Client: The target is an RNA pseudouridine synthase from an unclassified Pseudonocardia: MGDVATDSDLAEGEVPTLWDRMHAAGLSAERIAVHAEANAIALDGELVRDLDRPAPPVTRWHFVGR

The starting antibody Fv is: VH: DVHLQESGPGLVKPSQSLSLTCYVTGYSITYDEDDTWIRQFPGNKLEWMGYISRNGGTSYNPSLKNRISITRDTSKNQFFLKLNSVTAEDTASYYCAALFVEEDSLEYYWGQGTTLTVSS VL: QIVLTQSPAIMSASPGEKVTLTCSASSTGKDPSVYWYQQKPGSSPKLWIYSTSKLASGVPARFSGSGSGTSYSLTISSLEAEDGASYFCHQDSGGLQTFGGGTKLEIK

Computed backbone of the complex, before any changes:
């Protein structure tokens, strides 16, 4: 586990969205938007266009093309 | 261990082009979110110059647009800065840097820096 | 066009003191990402804090970051001699990235 799945950002008591996790990892909104427009974001191996989708801490996100 | 090292000419005459290479060892730059150039002027002010992202898109400081080009060659594990039409105001230390995001955390590795002087 | 202001440019403190360095933005960025760097003479900047408050790898726990909107800070809870350095803030907002002018922290 990335126990640094940013404890402060995940302490809200609600399931974070994929967008929330990417922003908490240090990406600005514009940087997140660039990857979204490129269809370059995966959640548990599935390409995701809707970044407001729930992404519980147990799930893994990554950029494709790595 | 991750290591970035800038290489360039050290001295460039006004109106010429500056070309710098960032040599990366210890990992593949295909993992980088951004391959970035930053410079530090005499007096220690830092200026972001621009980056090339992992999907090939570039983003440049508007103050440098039309003069700057950032490219990379992943087969050589290198990325490059070209700055055209230099003046004395471009005298600075130039850093390459690599940003990558992994496991909900961020790493931002900087090179050692190389000094570039623009002088007649 | 966001300007980051760090004042004062030079600050002195003694070991054991609590030190707070500030970074003020000229306007609020849209969902920005805020970073801090430590730079010692003769060395490149090193990432110290990212996402406003997260410590980079290897950064001692006496460091913390906080802030929102136009006001950000880096705090050292109990200063150690090795903390003498220049500290820079940096904001990634709206496609533009901006550095503050830095604060040089000198150890008495």

Consultant: Every structure and outcome here is a prediction, not an experimental result.

Client: Numbering each chain sequentially, take heavy-chain Y51V with light-chain K54R. I claim this mutant binds better than its parent, the starting design. Agree or disagree?

Consultant: Disagree; predicted binding is about equal. Valine loses the tyrosine's packing against target R31, and arginine only grazes target A24, whose backbone the lysine hydrogen-bonds. Neither contact seems essential, and the parent stays.

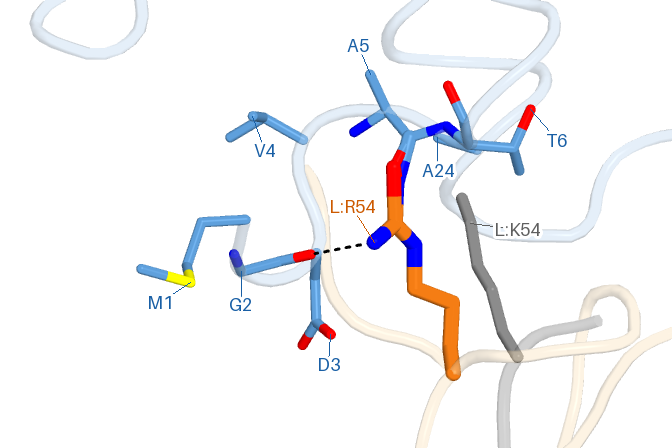
Light-chain K54R near target A24 and M1 to T6, with the old side chain gray, the new one orange and target residues blue. Here and below, any dashes link polar atoms that lie close in one sampled model; the text goes by what most predictions agree on, which may be fewer bonds.

Client: Is heavy-chain E107F predicted to bind more strongly?

Consultant: No, it appears comparable. Neither side chain at this CDR-H3 position keeps a contact with the target, which may explain why trading a charge for a ring matters so little.

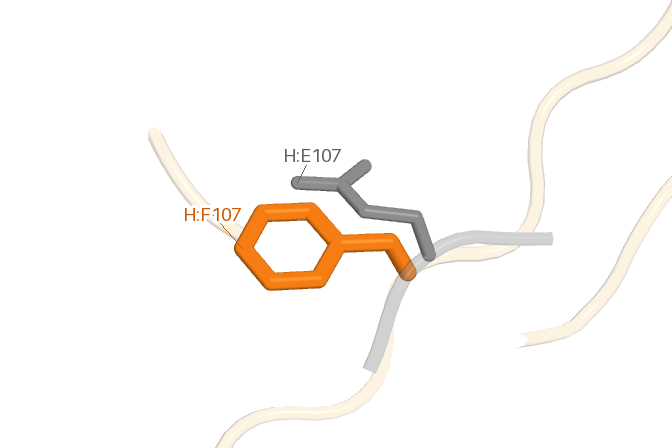
Heavy-chain E107F, with no target residue close enough to show.

Client: How should heavy-chain Y51K with L106E rank against the parent?

Consultant: Below it in predicted binding. In the parent, Y51 in CDR-H2 rests against target R31, and L106 in CDR-H3 against target G26. The mutant has no reliable pose. Lysine may repel the arginine, or glutamate may be costly to bury, but the effects cannot be separated.

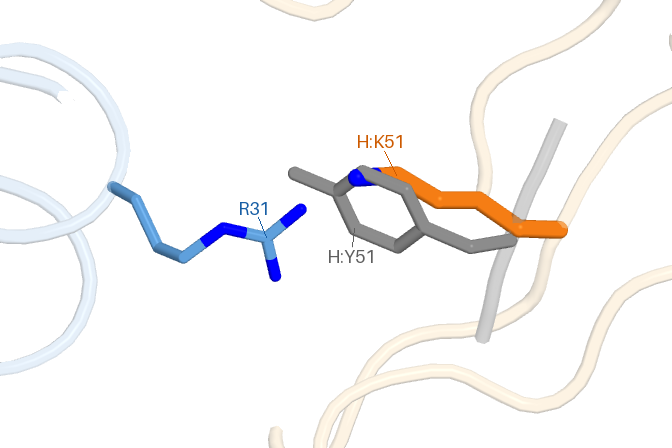
Heavy-chain Y51K beside target R31.

Client: The mutant with light-chain S51L and G95N binds about as well as the parent. True or false?

Consultant: False; it is predicted to bind worse. In the parent, S51 in CDR-L2 hydrogen-bonds to the backbone of target A24, and the backbone of G95 in CDR-L3 bonds to target E30. Larger residues might crowd these spots, though the mutant's placement is too uncertain to tell.

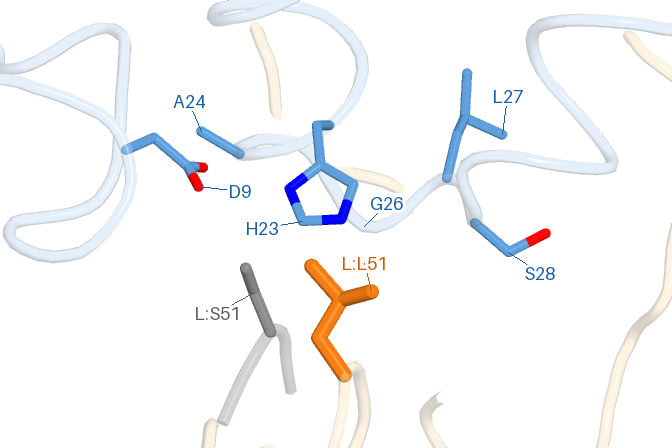
Light-chain S51L near target H23, A24 and G26.

Client: I'm considering ordering heavy-chain D104E with light-chain D92S. Does it bind better or worse?

Consultant: Worse; predicted binding drops. The parent's heavy-chain D104 forms a salt bridge with target R21 and a hydrogen bond with target W61, while light-chain D92 pairs with target R31. Serine removes that second charge pair, a plausible cost, but there is no dependable pose to confirm it.

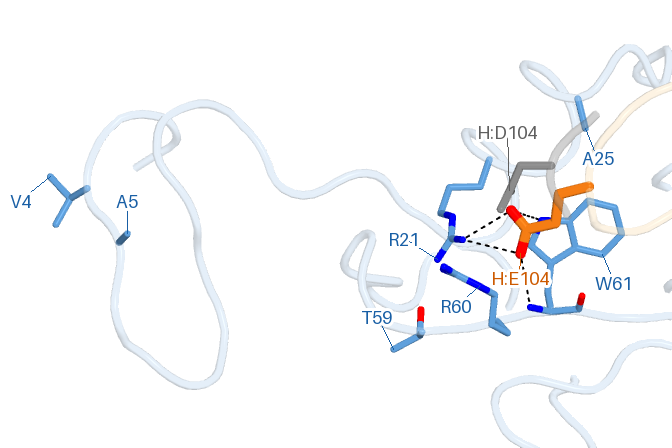
Heavy-chain D104E near target R21, R60 and W61.

Client: I claim light-chain P32D makes a better binder. Agree or disagree?

Consultant: Agree, it is predicted to bind better and becomes the parent. The proline's backbone bond to target H23 disappears, and aspartate makes no lasting contact. However, neighbouring light-chain D31 trades its packing on target W19 and its backbone bond to H23 for a new H23 hydrogen bond, contact with target S28 and a bond to the backbone of target A29. Removing the rigid proline may let CDR-L1 settle more favorably.

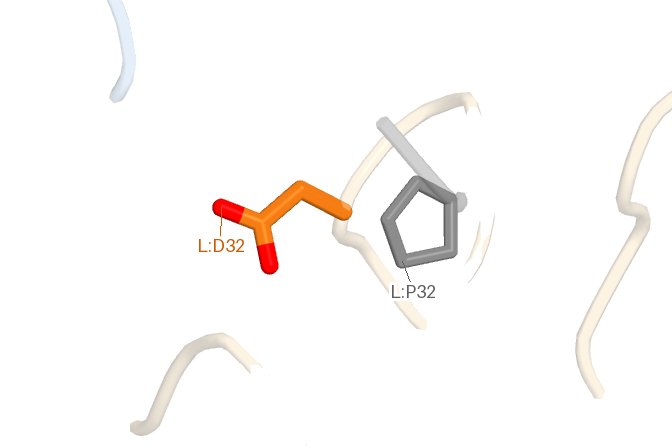
Light-chain P32D, with the old binder laid onto the new pose and no target residue close enough to show.

Client: Is heavy-chain F100L predicted to bind more strongly than this new parent?

Consultant: No, it appears comparable, so F100 stays. This CDR-H3 ring only brushes target R66 and leucine makes no stable contact, so there seems little to lose.

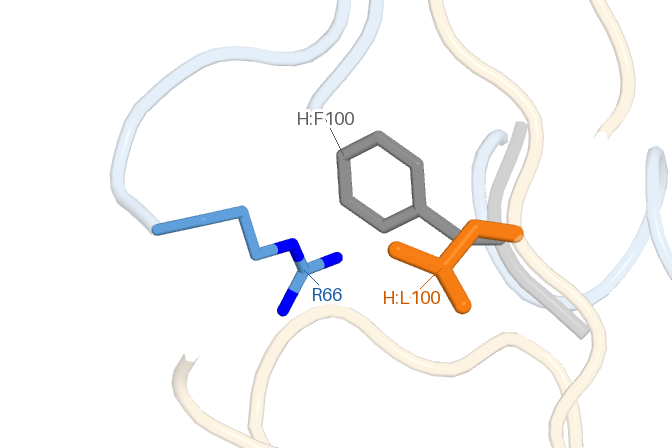
Heavy-chain F100L beside target R66.

Client: Where does heavy-chain E102Q with light-chain K30N rank?

Consultant: Below the parent in modelled binding. Heavy-chain E102 skims target R66 and light-chain K30 skims target E30. Their neutral replacements lose these contacts, and the pose shifts. Opposite charges attract even without close pairing, so either original residue may be helping.

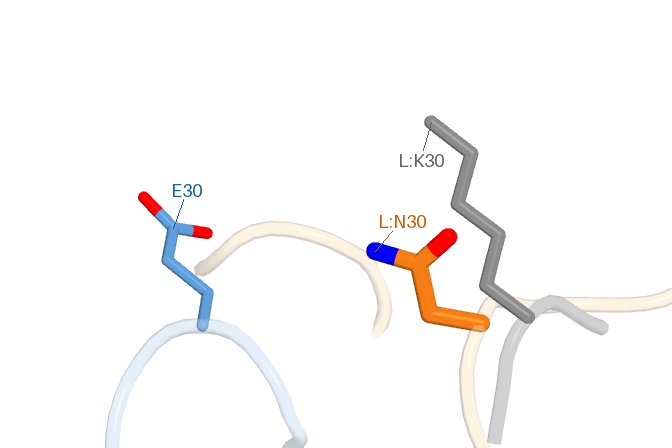
Light-chain K30N beside target E30.

Client: Heavy-chain Y108I with light-chain Q97E binds about as well as the parent. True or false?

Consultant: False; computed binding is worse. Heavy-chain position 108 has no persistent contact either way, while light-chain position 97 in CDR-L3 goes from grazing target R31 to forming a salt bridge with it. The contacts don't explain the loss.

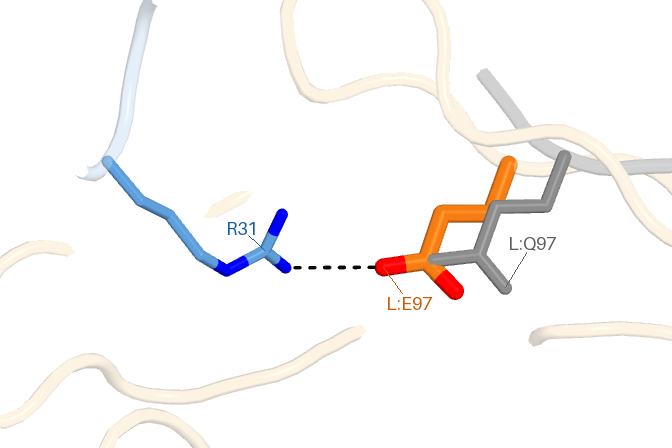
Light-chain Q97E beside target R31.

Client: Suppose I order heavy-chain D104E with light-chain S33A. Better or worse?

Consultant: Better; predicted binding improves, and both edits carry forward. Like the aspartate, heavy-chain E104 pairs with target R21 and both hydrogen-bonds to and lies against target W61. Light-chain position 33 holds no contact before or after, so the reason for the gain is unclear. Since D104E is acceptable here, light-chain D92S looks the likelier cause of the earlier drop, although the parents differ.

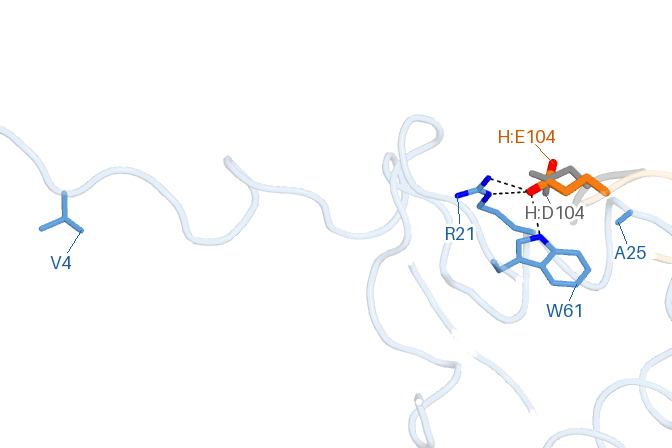
Heavy-chain D104E near target R21, A25 and W61.

Client: I claim heavy-chain Y31R with L106F beats that parent. Agree or disagree?

Consultant: Agree, it is expected to bind better, and it becomes the parent. Heavy-chain position 31 in CDR-H1 keeps its backbone bond to target R66 but stops packing against it. Phenylalanine, like leucine, covers target G26, where the absence of a side chain may suit a flat ring. Nearby, heavy-chain E103 takes over from E104 in engaging target R21 and W61. Neither edit can be credited alone.

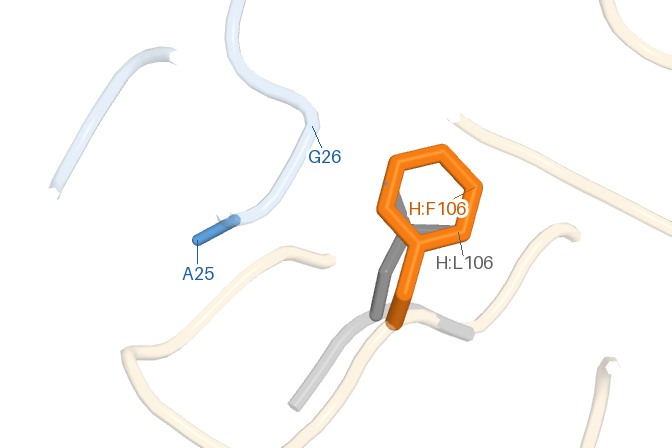
Heavy-chain L106F beside target A25 and G26.

Client: Is heavy-chain S53I with G57V predicted to bind more strongly?

Consultant: No, it appears to bind far more weakly. In CDR-H2, S53 just reaches target V34 and G57 has no regular partner. Isoleucine now presses on target V34 and H35, and valine on target A38, but the pose shifts and heavy-chain E33 loses its packing on target L27 and R31. The added bulk may push the antibody out of a better fit.

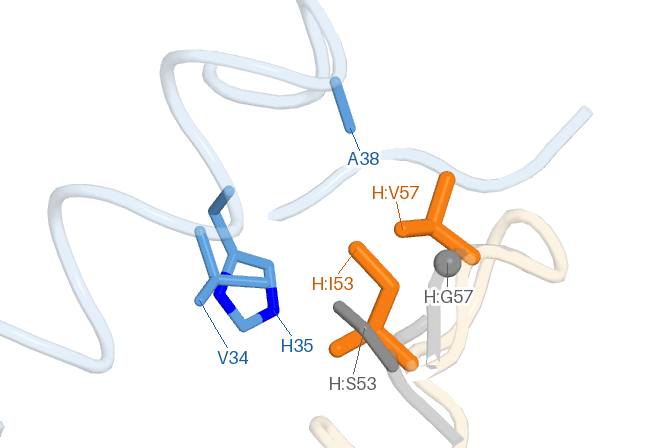
Heavy-chain S53I and G57V near target V34, H35 and A38, with the old binder laid onto the new pose.

Client: How should heavy-chain D34K rank?

Consultant: Far below the parent in predicted binding. D34 in CDR-H1 forms a salt bridge with target R31, and the mutant cannot be placed with confidence. Reversing the charge probably turns attraction into repulsion, and here a single edit is responsible.

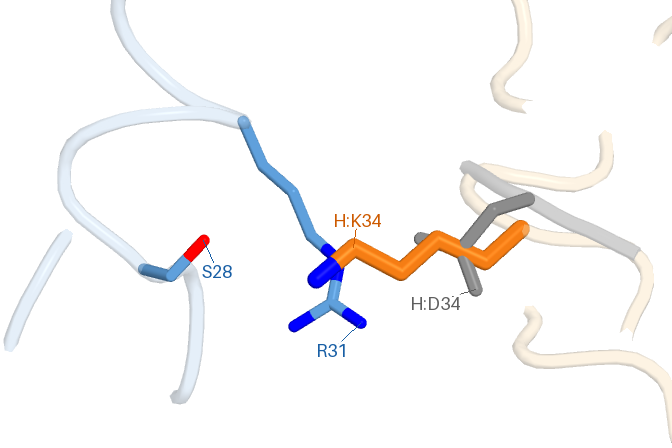
Heavy-chain D34K near target S28 and R31, with the mutant laid onto the parent's pose.

Client: Heavy-chain S53I with light-chain G95P roughly matches the parent. True or false?

Consultant: False; modelled binding is far worse. Isoleucine again sits more firmly on target V34, while heavy-chain R54 and N55 lose their hold on it. Proline, like glycine, only skims target E30. Both mutants carrying S53I fare very poorly, which suggests crowding there, but neither isolates it, and proline could also strain CDR-L3.

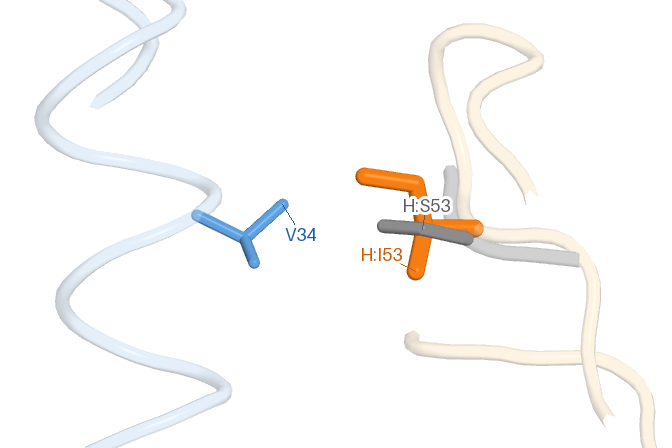
Heavy-chain S53I beside target V34, with the old binder laid onto the new pose.

Client: I'm weighing an order for heavy-chain E103G with F106L. Better or worse than the parent?

Consultant: Much worse; predicted binding drops sharply. Glycine gives up E103's salt bridges with target R21 and R60, along with its packing on target W61 and its bond to that residue's backbone. Leucine still covers target G26, and heavy-chain E104 regains target R21. Losing the glutamate is the more visible cost, though losing the ring may contribute.

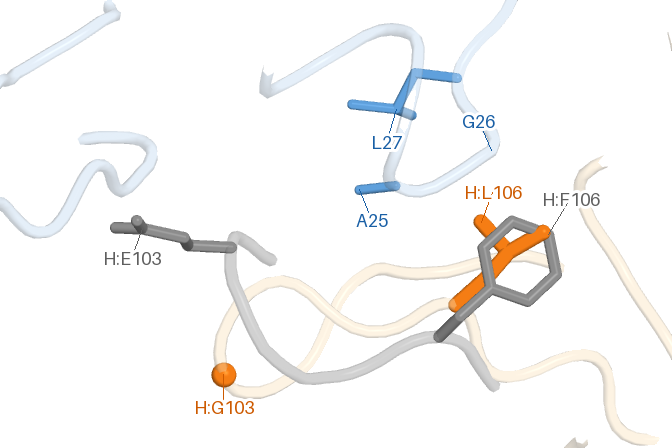
Heavy-chain E103G and F106L with target A25, G26 and L27, the old binder laid onto the new pose.

Client: I claim heavy-chain N55R with L99Y is the better binder. Agree or disagree?

Consultant: Disagree; it is predicted to bind far worse. In the parent, N55 lies against target V34 and L99 against target R31. Arginine instead bonds to target H35 and contacts A38, while tyrosine only brushes target L27 and R31. The pose shifts, and heavy-chain E103 loses its bonds to target R21 and W61. Either larger residue may fit poorly.

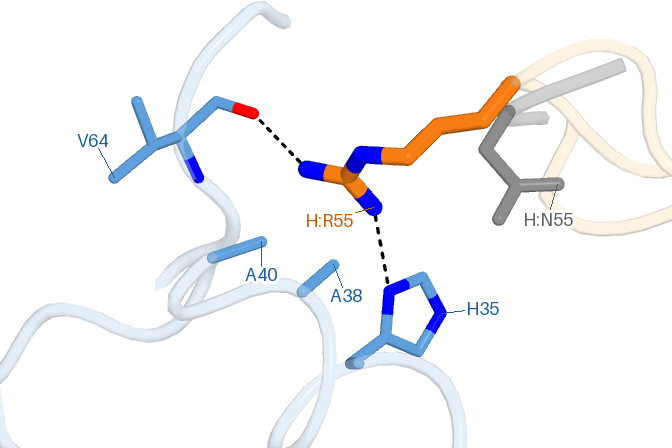
Heavy-chain N55R near target H35, A38, A40 and V64, with the old binder laid onto the new pose.

Client: Is heavy-chain E33M with N55I predicted to bind more strongly?

Consultant: No, it appears to bind more weakly. Methionine keeps the packing on target L27, R31 and H35 and adds F63, but loses the glutamate's hydrogen bond to target H35 and salt bridge with R66. Isoleucine retains target V34 and also reaches R66. The extra nonpolar contact apparently fails to repay the lost polar bonds.

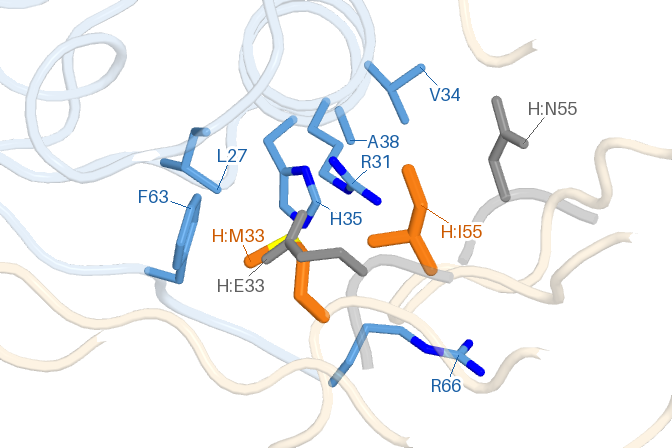
Heavy-chain E33M and N55I near target L27, R31, V34, H35, F63 and R66.

Client: Where does light-chain Q97E rank on its own?

Consultant: Below the parent in computed binding. A faint contact with target R31 again becomes a salt bridge, but now the loss belongs to this edit alone. That arginine already pairs with heavy-chain D34 and light-chain D92, so another acid may cost more in mutual repulsion and lost hydration than it returns.

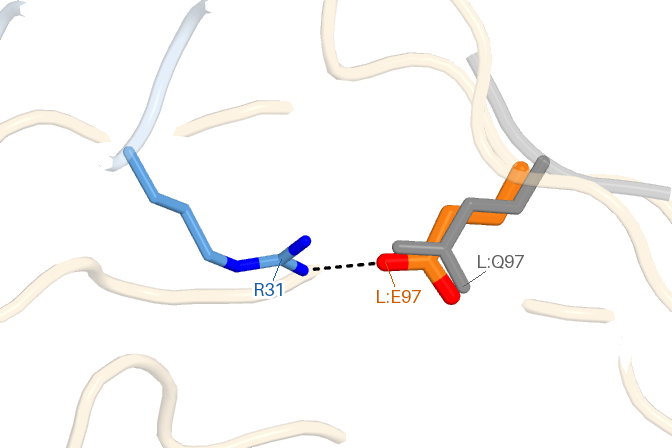
Light-chain Q97E next to target R31.

Client: Which design is best overall?

Consultant: The one carrying heavy-chain Y31R, D104E and L106F with light-chain P32D and S33A, which is predicted to bind far better than the start. Its sequence is: VH: DVHLQESGPGLVKPSQSLSLTCYVTGYSITRDEDDTWIRQFPGNKLEWMGYISRNGGTSYNPSLKNRISITRDTSKNQFFLKLNSVTAEDTASYYCAALFVEEESFEYYWGQGTTLTVSS VL: QIVLTQSPAIMSASPGEKVTLTCSASSTGKDDAVYWYQQKPGSSPKLWIYSTSKLASGVPARFSGSGSGTSYSLTISSLEAEDGASYFCHQDSGGLQTFGGGTKLEIK

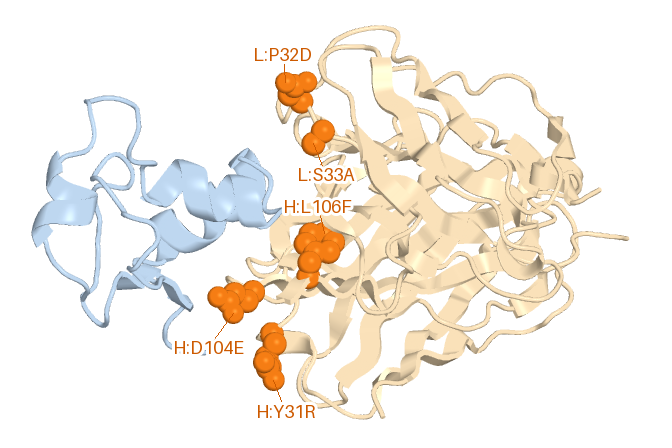
The final complex, with the target pale blue, the binder pale orange and side chains that differ from the start as orange spheres.

Client: What does this target want from a binder?

Consultant: The predictions favor well-placed acids facing its arginines. In the confidently modelled final interface, heavy-chain D34 and light-chain D92 pair with target R31, and heavy-chain E33 engages target H35 and R66. Heavy-chain E103 meets target R21, R60 and W61, with heavy-chain E104 also pairing with R60. The evidence is most direct for heavy-chain D34.

Around these charges, they favor nonpolar packing, with heavy-chain L99 on target R31, heavy-chain V101 on target L27 and heavy-chain F106 on target G26. They also prefer aspartate to proline at light-chain position 32, beside the D31 that bonds to target H23 and A29.

They disfavor reversing the charge of heavy-chain D34 or adding another acid at light-chain position 97. Paired edits further argue against removing the interface acids or enlarging heavy-chain S53, N55 and G57, near the target helix bearing V34 and H35, or light-chain G95. Several mutants gain contacts yet lose predicted binding, so weigh each new contact against what it displaces.